# Shaping a nanobody against a HEPN domain-containing protein

Target, a HEPN domain-containing protein: MDLIKITPNKERARNILSMIALIEERIKLQNVEKMAALIISDYYEIIKELITAILLVDGYKTLSHKDLIDYVKEKYKEFSQHEISVLDNLRILRNRIAYEGFHIEKSHLSRNEYLFKSIIIKLRKILEEKGI

Starting nanobody (VHH): QVQLQESGGGLVQAGGSLRLSCAASGSISRILVMGWYRQAPGKLRELVAAIFKDLGNLYADSVKGRFTISRDNAKNTVYLQMNSLKAEDTAVYYCNALVKSGYGDKDYWGQGTQVTVSS

In silico complex, binder last:
């Protein structure tokens, strides 16, 4: 992991939460039948930004999405090996959507959405415990 | 390192079926996703199907409902069941594995197996 040590910054973490709220509103407005791939990409963005906010409060930053996931794996015992694998799979799926133009069915999203939401709830709890 | 060995290709008449196999060996515990790509002459390699460790299966629109990807974890083998084959399915089929590494993710590829669908 290539972490850059910084002064902990709760204000930047709170600003990130405001931006996450906008992404969550965008998800609600999309047609799931047509936009499943974009909704999956939005879930990944929410998760990535929540982890970024946790790093900022902990006094770190990184430029790598893989290092964000590895940070959570190493520093936060709330996440099982399965949940970390889901995060790595989602990172790869989002990259392949962006690069290869994957067509994603509504059914794929609906089968997996609960995993994304469950992880988001855990990430938000971590931030709440830190005063965010 | 991961090694991938495909098998099961061949010549089949339109409407027929084939089952491709991809046996994975080596450092397989870090495989994040396995899948099948295909490349017809003069075309770019395209995804056919993928199976994620923990996010399930994906299919290209052109094969959906006809092809099924599956995994036998005891044998570390991924299968592609190809039904209702069409002439346009003719291609070299490549097995792919994406492996999580400490230095970044790495793609591994098999040598390919030819599928030819005659009319």
């Amino acid at each position: 992991m290539d972490l850059i040590k910084i002064t902990p910054n709760k204000e930047r973490a709170r600003n990130i939460l405001s931006m996450i709220a906008l992404i969550e509103e965008r998800i609600k407005l999309q047609n799931v039948e047509k936009m499943a791939a974009l909704i999956i990409s939005d879930y990944y963005e929410i998760i990535k930004e929540l982890i970024t906010a946790i790093l900022l409060v902990d006094g770190y930053k990184t430029l790598s999405h893989k290092d964000l996931i590895d940070y959570v794996k190493e520093k936060y015992k709330e996440f099982s090996q399965h949940e970390i694998s889901v995060l790595d799979n989602l990172r790869i799926l989002r990259n392949r959507i962006a690069y290869e133009g994957f067509h994603i069915e509504k059914s794929h999203l609906s089968r997996n959405e609960y995993l994304f939401k469950s992880i988001i709830i855990k990430l938000r709890k971590i931030l709440e415990e830190k005063g965010i | 390192q991961v090694q991938l060995q495909e098998s099961g290709g061949g010549l089949v008449q339109a409407g027929g079926s084939l089952r491709l196999s991809c046996a994975a060996s080596g450092s397989i515990s870090r495989i994040l996703v396995m899948g099948w790509y295909r490349q017809a002459p003069g075309k770019l390699r395209e995804l056919v199907a993928a199976i994620f460790k923990d996010l399930g299966n994906l299919y290209a629109d052109s094969v959906k409902g006809r092809f099924t990807i599956s995994r036998d974890n005891a044998k570390n083998t991924v299968y592609l069941q190809m039904n209702s084959l069409k002439a346009e399915d003719t291609a070299v089929y490549y097995c792919n594995a994406l492996v999580k590494s400490g230095y970044g993710d790495k793609d591994y590829w098999g040598q390919g197996t030819q599928v030819t669908v005659s009319s």

The site is mostly helical, centred on the target's His82 to Arg96 and His108 to Phe116, with a loop carrying Phe102 to Glu105. Every structure and outcome described here is computed, not measured.

Residues are numbered sequentially along each chain, without an antibody scheme. Each trial mutates the template, the best nanobody so far.

## Trial 1

The binder's Leu55, in CDR2, packs against target Asn89, Leu90, Asn112 and Phe116. What does Leu55→Ala do?

Prediction: A large loss, so the template stays. No reliable pose emerges, but alanine is probably too small to fill this partly hydrophobic pocket.

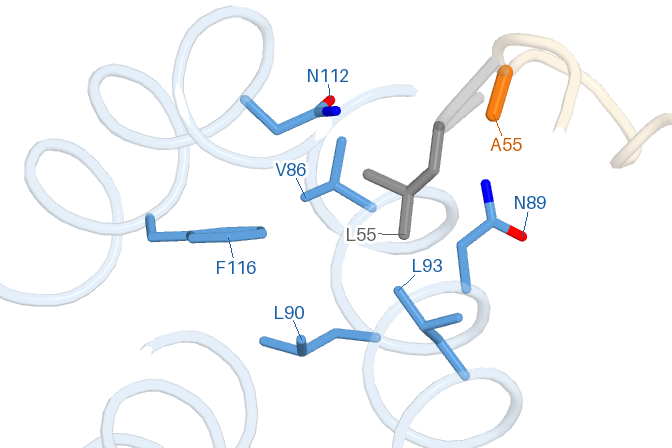
Leu55→Ala near target Asn89, Leu90, Asn112 and Phe116, with the old side chain gray, the new one orange and target residues blue. Throughout, dashed lines are the polar contacts of just the one model drawn; only those that persist from model to model count as bonds in the text.

## Trial 2

Leu58 in CDR2 rests on target Phe102, Ile104 and His108, while Gly102 in CDR3 grazes target Lys66. How does Leu58→Ile/Gly102→Asp fare?

Prediction: It comes out ahead and becomes the template. Both positions keep their partners, and binder Leu32 gains contact with target Asp88. Isoleucine may fit better, or aspartate may complement the lysine's charge; their effects cannot be separated.

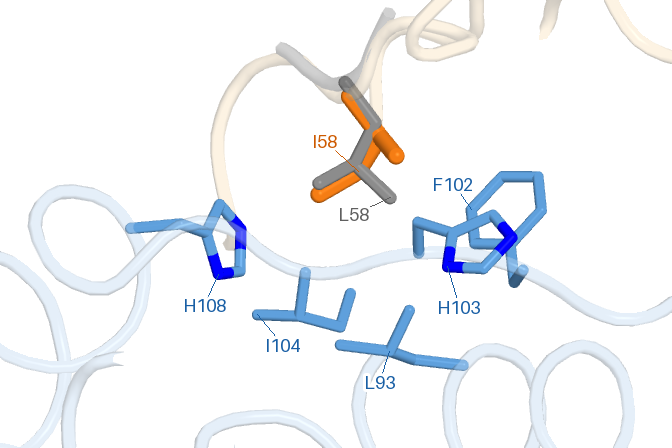
Leu58→Ile beside target Phe102, Ile104 and His108.

## Trial 3

What happens when Leu55→Ile reshapes the side chain lying between target Asn89, Leu90, Asn112 and Phe116?

Prediction: Binding is expected to hold level, and the template is kept. Isoleucine trades target Leu90 and Phe116 for Leu93, retaining its backbone hydrogen bonds to His108 and Asn112. Given the alanine result, hydrophobic bulk seems more important than exact shape.

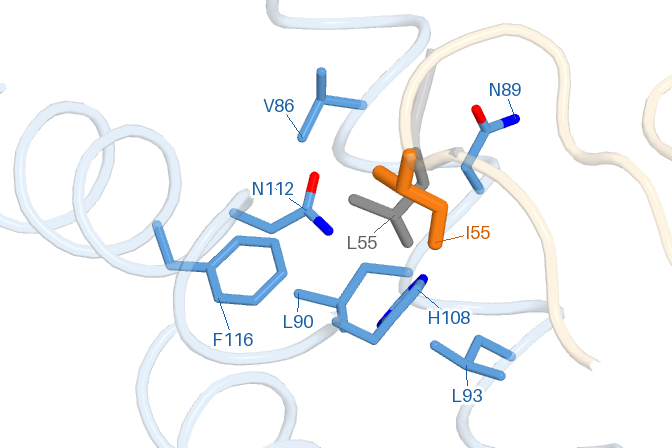
Leu55→Ile among target Asn89, Leu90, Leu93, Asn112 and Phe116.

## Trial 4

Val33 in CDR1 only brushes target Ile92 and Arg96. Does Val33→Ile matter?

Prediction: No real change, so valine stays. Isoleucine remains at the margin, apparently adding no useful packing, and binder Asn96 loses its hydrogen bond to target Arg96 without evident cost.

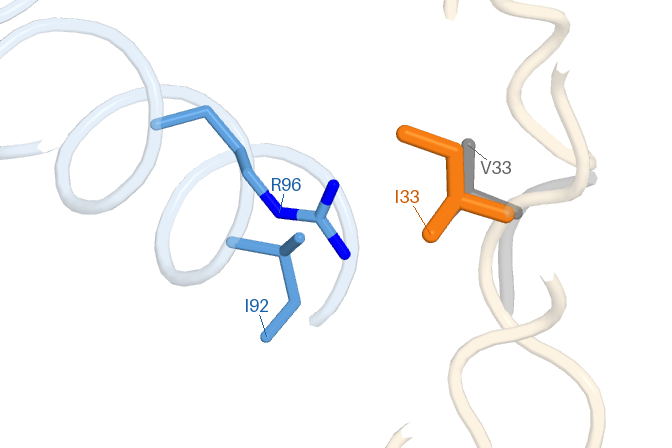
Val33→Ile near target Ile92 and Arg96.

## Trial 5

Asp54 in CDR2 hydrogen-bonds to target His82 and Ser85, and through its backbone to Asn89. What follows from Asp54→Asn?

Prediction: The mutation is predicted to diminish binding and is dropped. Asparagine keeps those bonds and adds contacts with target Asn89 and Val86, so the contacts do not explain the loss.

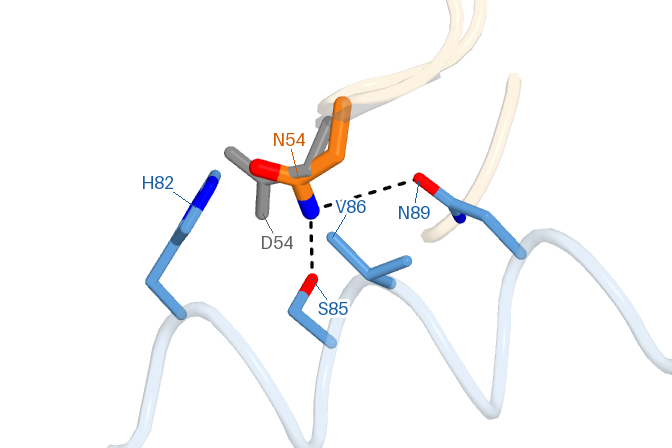
Asp54→Asn with target His82, Ser85, Val86 and Asn89.

## Trial 6

Val33 grazes target Ile92 and Arg96. Phe52 in CDR2 covers target Asn89, Ile92, Leu93 and Phe102, and Ile58 meets target Phe102, Ile104 and His108. What is the effect of Val33→Pro/Phe52→Trp/Ile58→Val?

Prediction: It falls far behind the template, which stands. Proline packs against target Ile92 and tryptophan keeps the old partners, but valine reaches only His108. Binder Leu32 and Asp54 lose their backbone bonds to target Asn89. Thinner packing or displaced loops could be responsible, with no single mutation isolated.

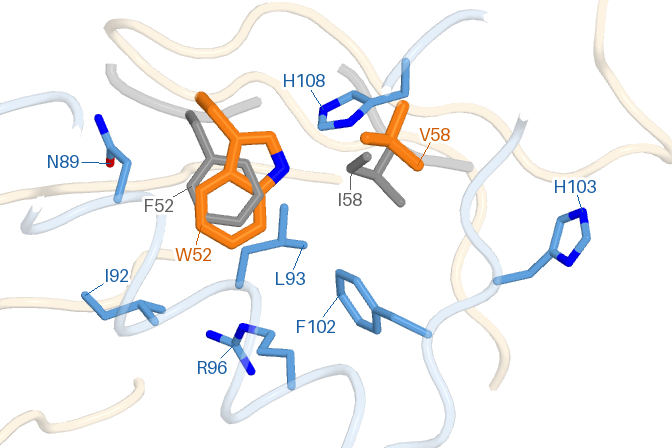
Phe52→Trp/Ile58→Val near target Asn89, Ile92, Leu93, Phe102 and His108.

## Trial 7

Asp54 makes polar contacts with target His82 and Ser85. How does the hydrophobic substitution Asp54→Leu compare?

Prediction: A large loss, and the template is unchanged. Leucine packs against target His82, Ser85 and Val86 without side-chain hydrogen bonds. Binder Leu55 loses target Leu90, and binder Leu32 its bond to target Asn89, suggesting that the added bulk unsettles neighbouring residues.

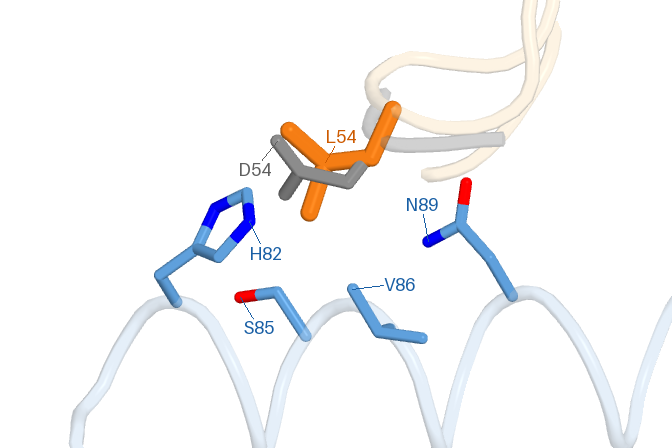
Asp54→Leu against target His82, Ser85, Val86 and Asn89.

## Trial 8

Gly104 in CDR3 lies just within reach of target Lys66. What does Gly104→Lys bring?

Prediction: Essentially nothing, and it is not retained. The new lysine finds no lasting partner, so it probably points into solvent.

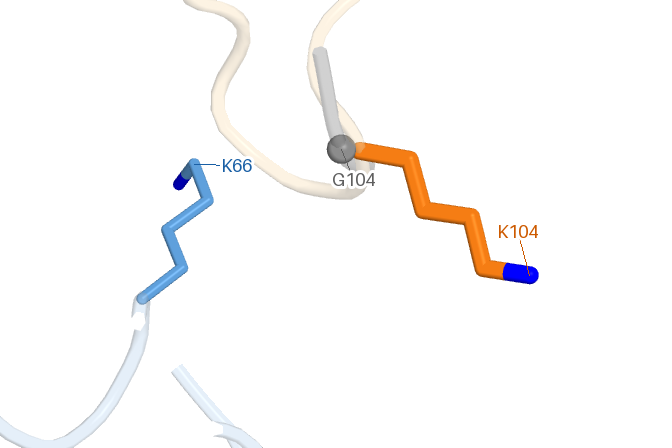
Gly104→Lys near target Lys66.

## Trial 9

Ile58 sits on target Phe102, Ile104 and His108, and Asp105 in CDR3 forms a salt bridge with target Arg91. Where does Ile58→Val/Asp105→Asn land?

Prediction: Far behind, leaving the template in place. There is no trustworthy pose to inspect. Asparagine cannot form the salt bridge and valine has less reach, so either could contribute. Both designs with Val58 fare badly, though neither tests it alone.

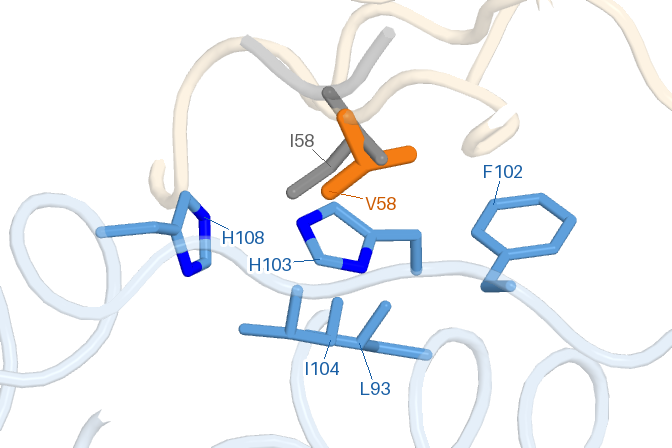
Ile58→Val beside target Phe102, Ile104 and His108.

## Trial 10

Leu32 in CDR1 packs against target Asp88 and Ile92, with a backbone bond to Asn89. Phe52 spans target Asn89, Ile92, Leu93 and Phe102. What comes of Leu32→Ala/Phe52→Leu?

Prediction: The pair is predicted to diminish binding sharply and is discarded. Alanine hardly reaches the target, Leu52 keeps only target Asn89, and binder Lys100 loses target Lys66 and Asp70. Shrinking both side chains probably uncovers the hydrophobic patch around target Ile92.

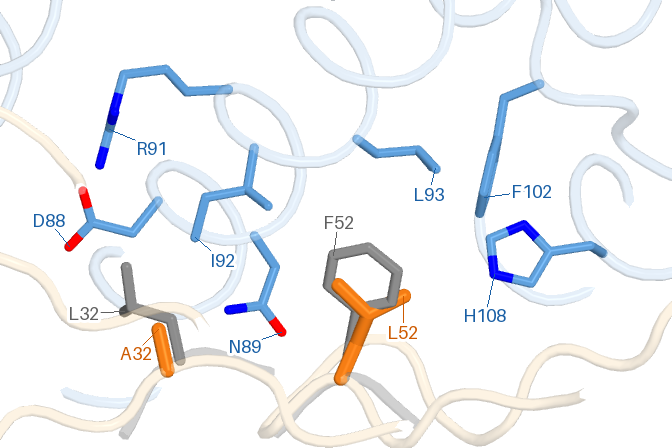
Leu32→Ala/Phe52→Leu near target Asp88, Asn89, Ile92, Leu93 and Phe102.

## Trial 11

Lys53 in CDR2 makes only glancing contact with target Ser85 and Asn89. How does Lys53→Ser perform?

Prediction: A gain, giving a new template. Serine hydrogen-bonds to both residues. Its short side chain likely holds a hydroxyl close to polar groups that the long, flexible lysine could not engage.

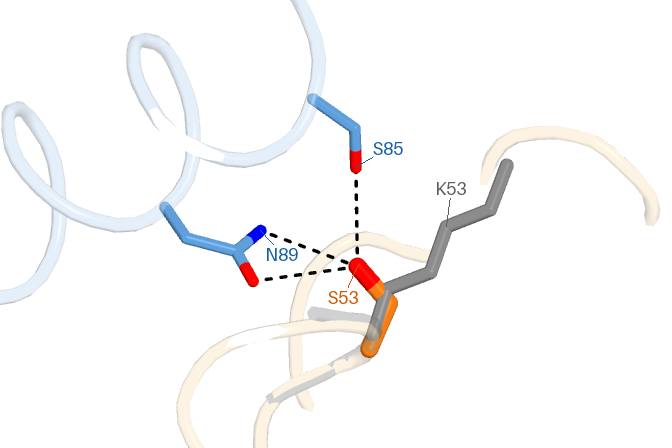
Lys53→Ser with target Ser85 and Asn89.

## Trial 12

Leu32 lies against target Asp88 and Ile92, and Leu98 in CDR3 also touches target Ile92. What does Leu32→Phe/Leu98→Ile do?

Prediction: It comes out far behind and is set aside. Both positions keep their partners, and Ile98 also reaches target Arg96. However, binder Tyr37 and Asn96 lose hydrogen bonds to that arginine, and Tyr37 stops packing on target Glu100. Crowding by either mutation may shift the interface.

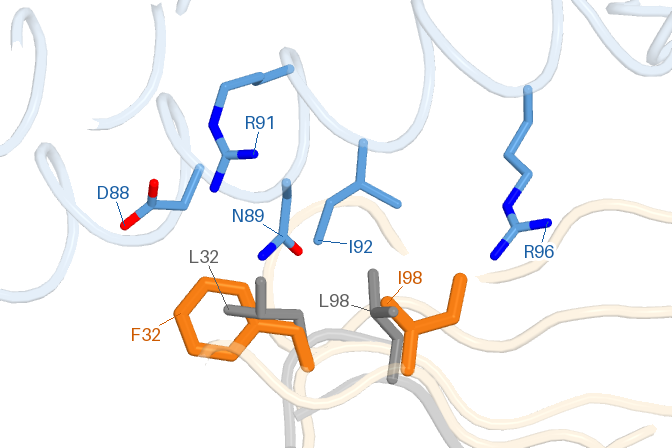
Leu32→Phe/Leu98→Ile around target Asp88, Ile92 and Arg96.

## Trial 13

Leu32 contacts target Asp88 and Ile92. In CDR3, Lys100 forms salt bridges with target Asp70 and Asp88 but lies near the like-charged Arg91, while Asp107 pairs with target Arg96. What is the result of Leu32→Ala/Lys100→Val/Asp107→Glu?

Prediction: The combination is predicted to boost binding and becomes the template. Ala32 and Val100 touch the target only lightly, Glu107 keeps the salt bridge, and binder Ser53 gains a backbone bond to target Asn89. Relief of repulsion may help, though no mutation is isolated. Since Ala32 is tolerated here, Phe52→Leu becomes the likelier cause of the loss in trial 10.

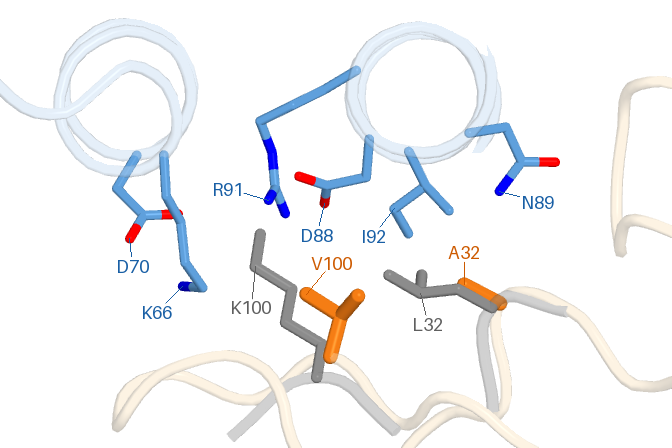
Leu32→Ala/Lys100→Val near target Lys66, Asp70, Asp88, Arg91 and Ile92.

## Trial 14

Asp54 hydrogen-bonds to target His82 and Ser85, and Asn57 in CDR2 skims target His108 and Arg111. How does Asp54→Ala/Asn57→Ile turn out?

Prediction: Another template results, as the pair comes out ahead. Alanine gives up those bonds but packs against target Ser85 and Val86 and keeps its backbone bond to Asn89. Ile57 stays peripheral. Position 54 may favor compactness over hydrogen bonding, which would fit leucine's loss but leaves asparagine's unexplained. Ile57 could also account for the gain.

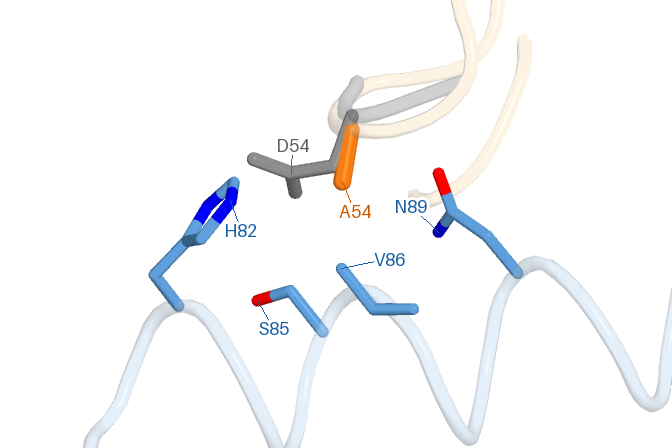
Asp54→Ala beside target His82, Ser85, Val86 and Asn89.

## Trial 15

In CDR3, Ser101 bonds through its backbone to target Lys66, and Asp102 brushes target Met1, Lys66 and Lys73. What does Ser101→Asp/Asp102→Asn achieve?

Prediction: A draw, so the template stays. The backbone bond survives and Asn102 remains marginal. Moving the negative charge by one position probably matters little at this edge.

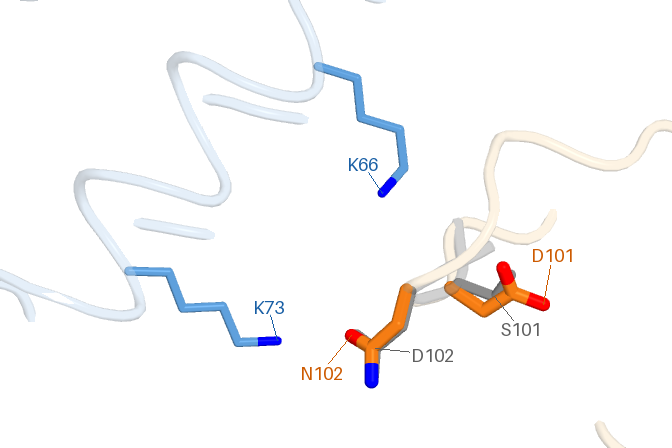
Ser101→Asp/Asp102→Asn near target Lys66 and Lys73.

## What this target wants from a binder

The best design comes from trial 14, with a large predicted gain over the start and a confidently modelled interface. It carries Leu32→Ala/Lys53→Ser/Asp54→Ala/Asn57→Ile/Leu58→Ile/Lys100→Val/Gly102→Asp/Asp107→Glu.

Final sequence: QVQLQESGGGLVQAGGSLRLSCAASGSISRIAVMGWYRQAPGKLRELVAAIFSALGIIYADSVKGRFTISRDNAKNTVYLQMNSLKAEDTAVYYCNALVVSDYGDKEYWGQGTQVTVSS

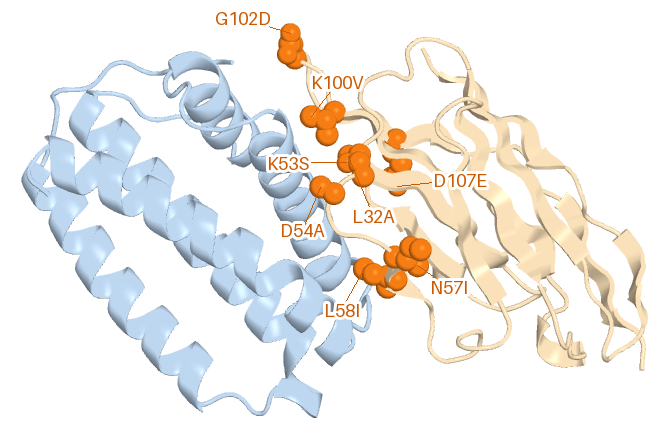
The final complex, with the target pale blue, the binder pale orange and side chains that differ from the start as orange spheres.

The predictions favor a hydrophobic core in CDR2: phenylalanine at binder position 52 over target Ile92 and Leu93, leucine or isoleucine at 55 near target Asn112, and isoleucine at 58 against target Phe102, Ile104 and His108. Between them, Ser53 and Ala54 supply small side chains and backbone bonds around target Asn89.

At the rim, the favored design pairs binder Asp105 and Glu107 with target Arg91 and Arg96. It also retains framework contacts that were never varied, with binder Tyr37 and Leu47 on target Phe102 and binder Lys64 paired with target Glu105.

The predictions argue against alanine at binder position 55 and against leucine or asparagine at 54. They also disfavor replacing Phe52, shortening Ile58, neutralizing Asp105 or combining Phe32 with Ile98, although those warnings rest on mutations made together.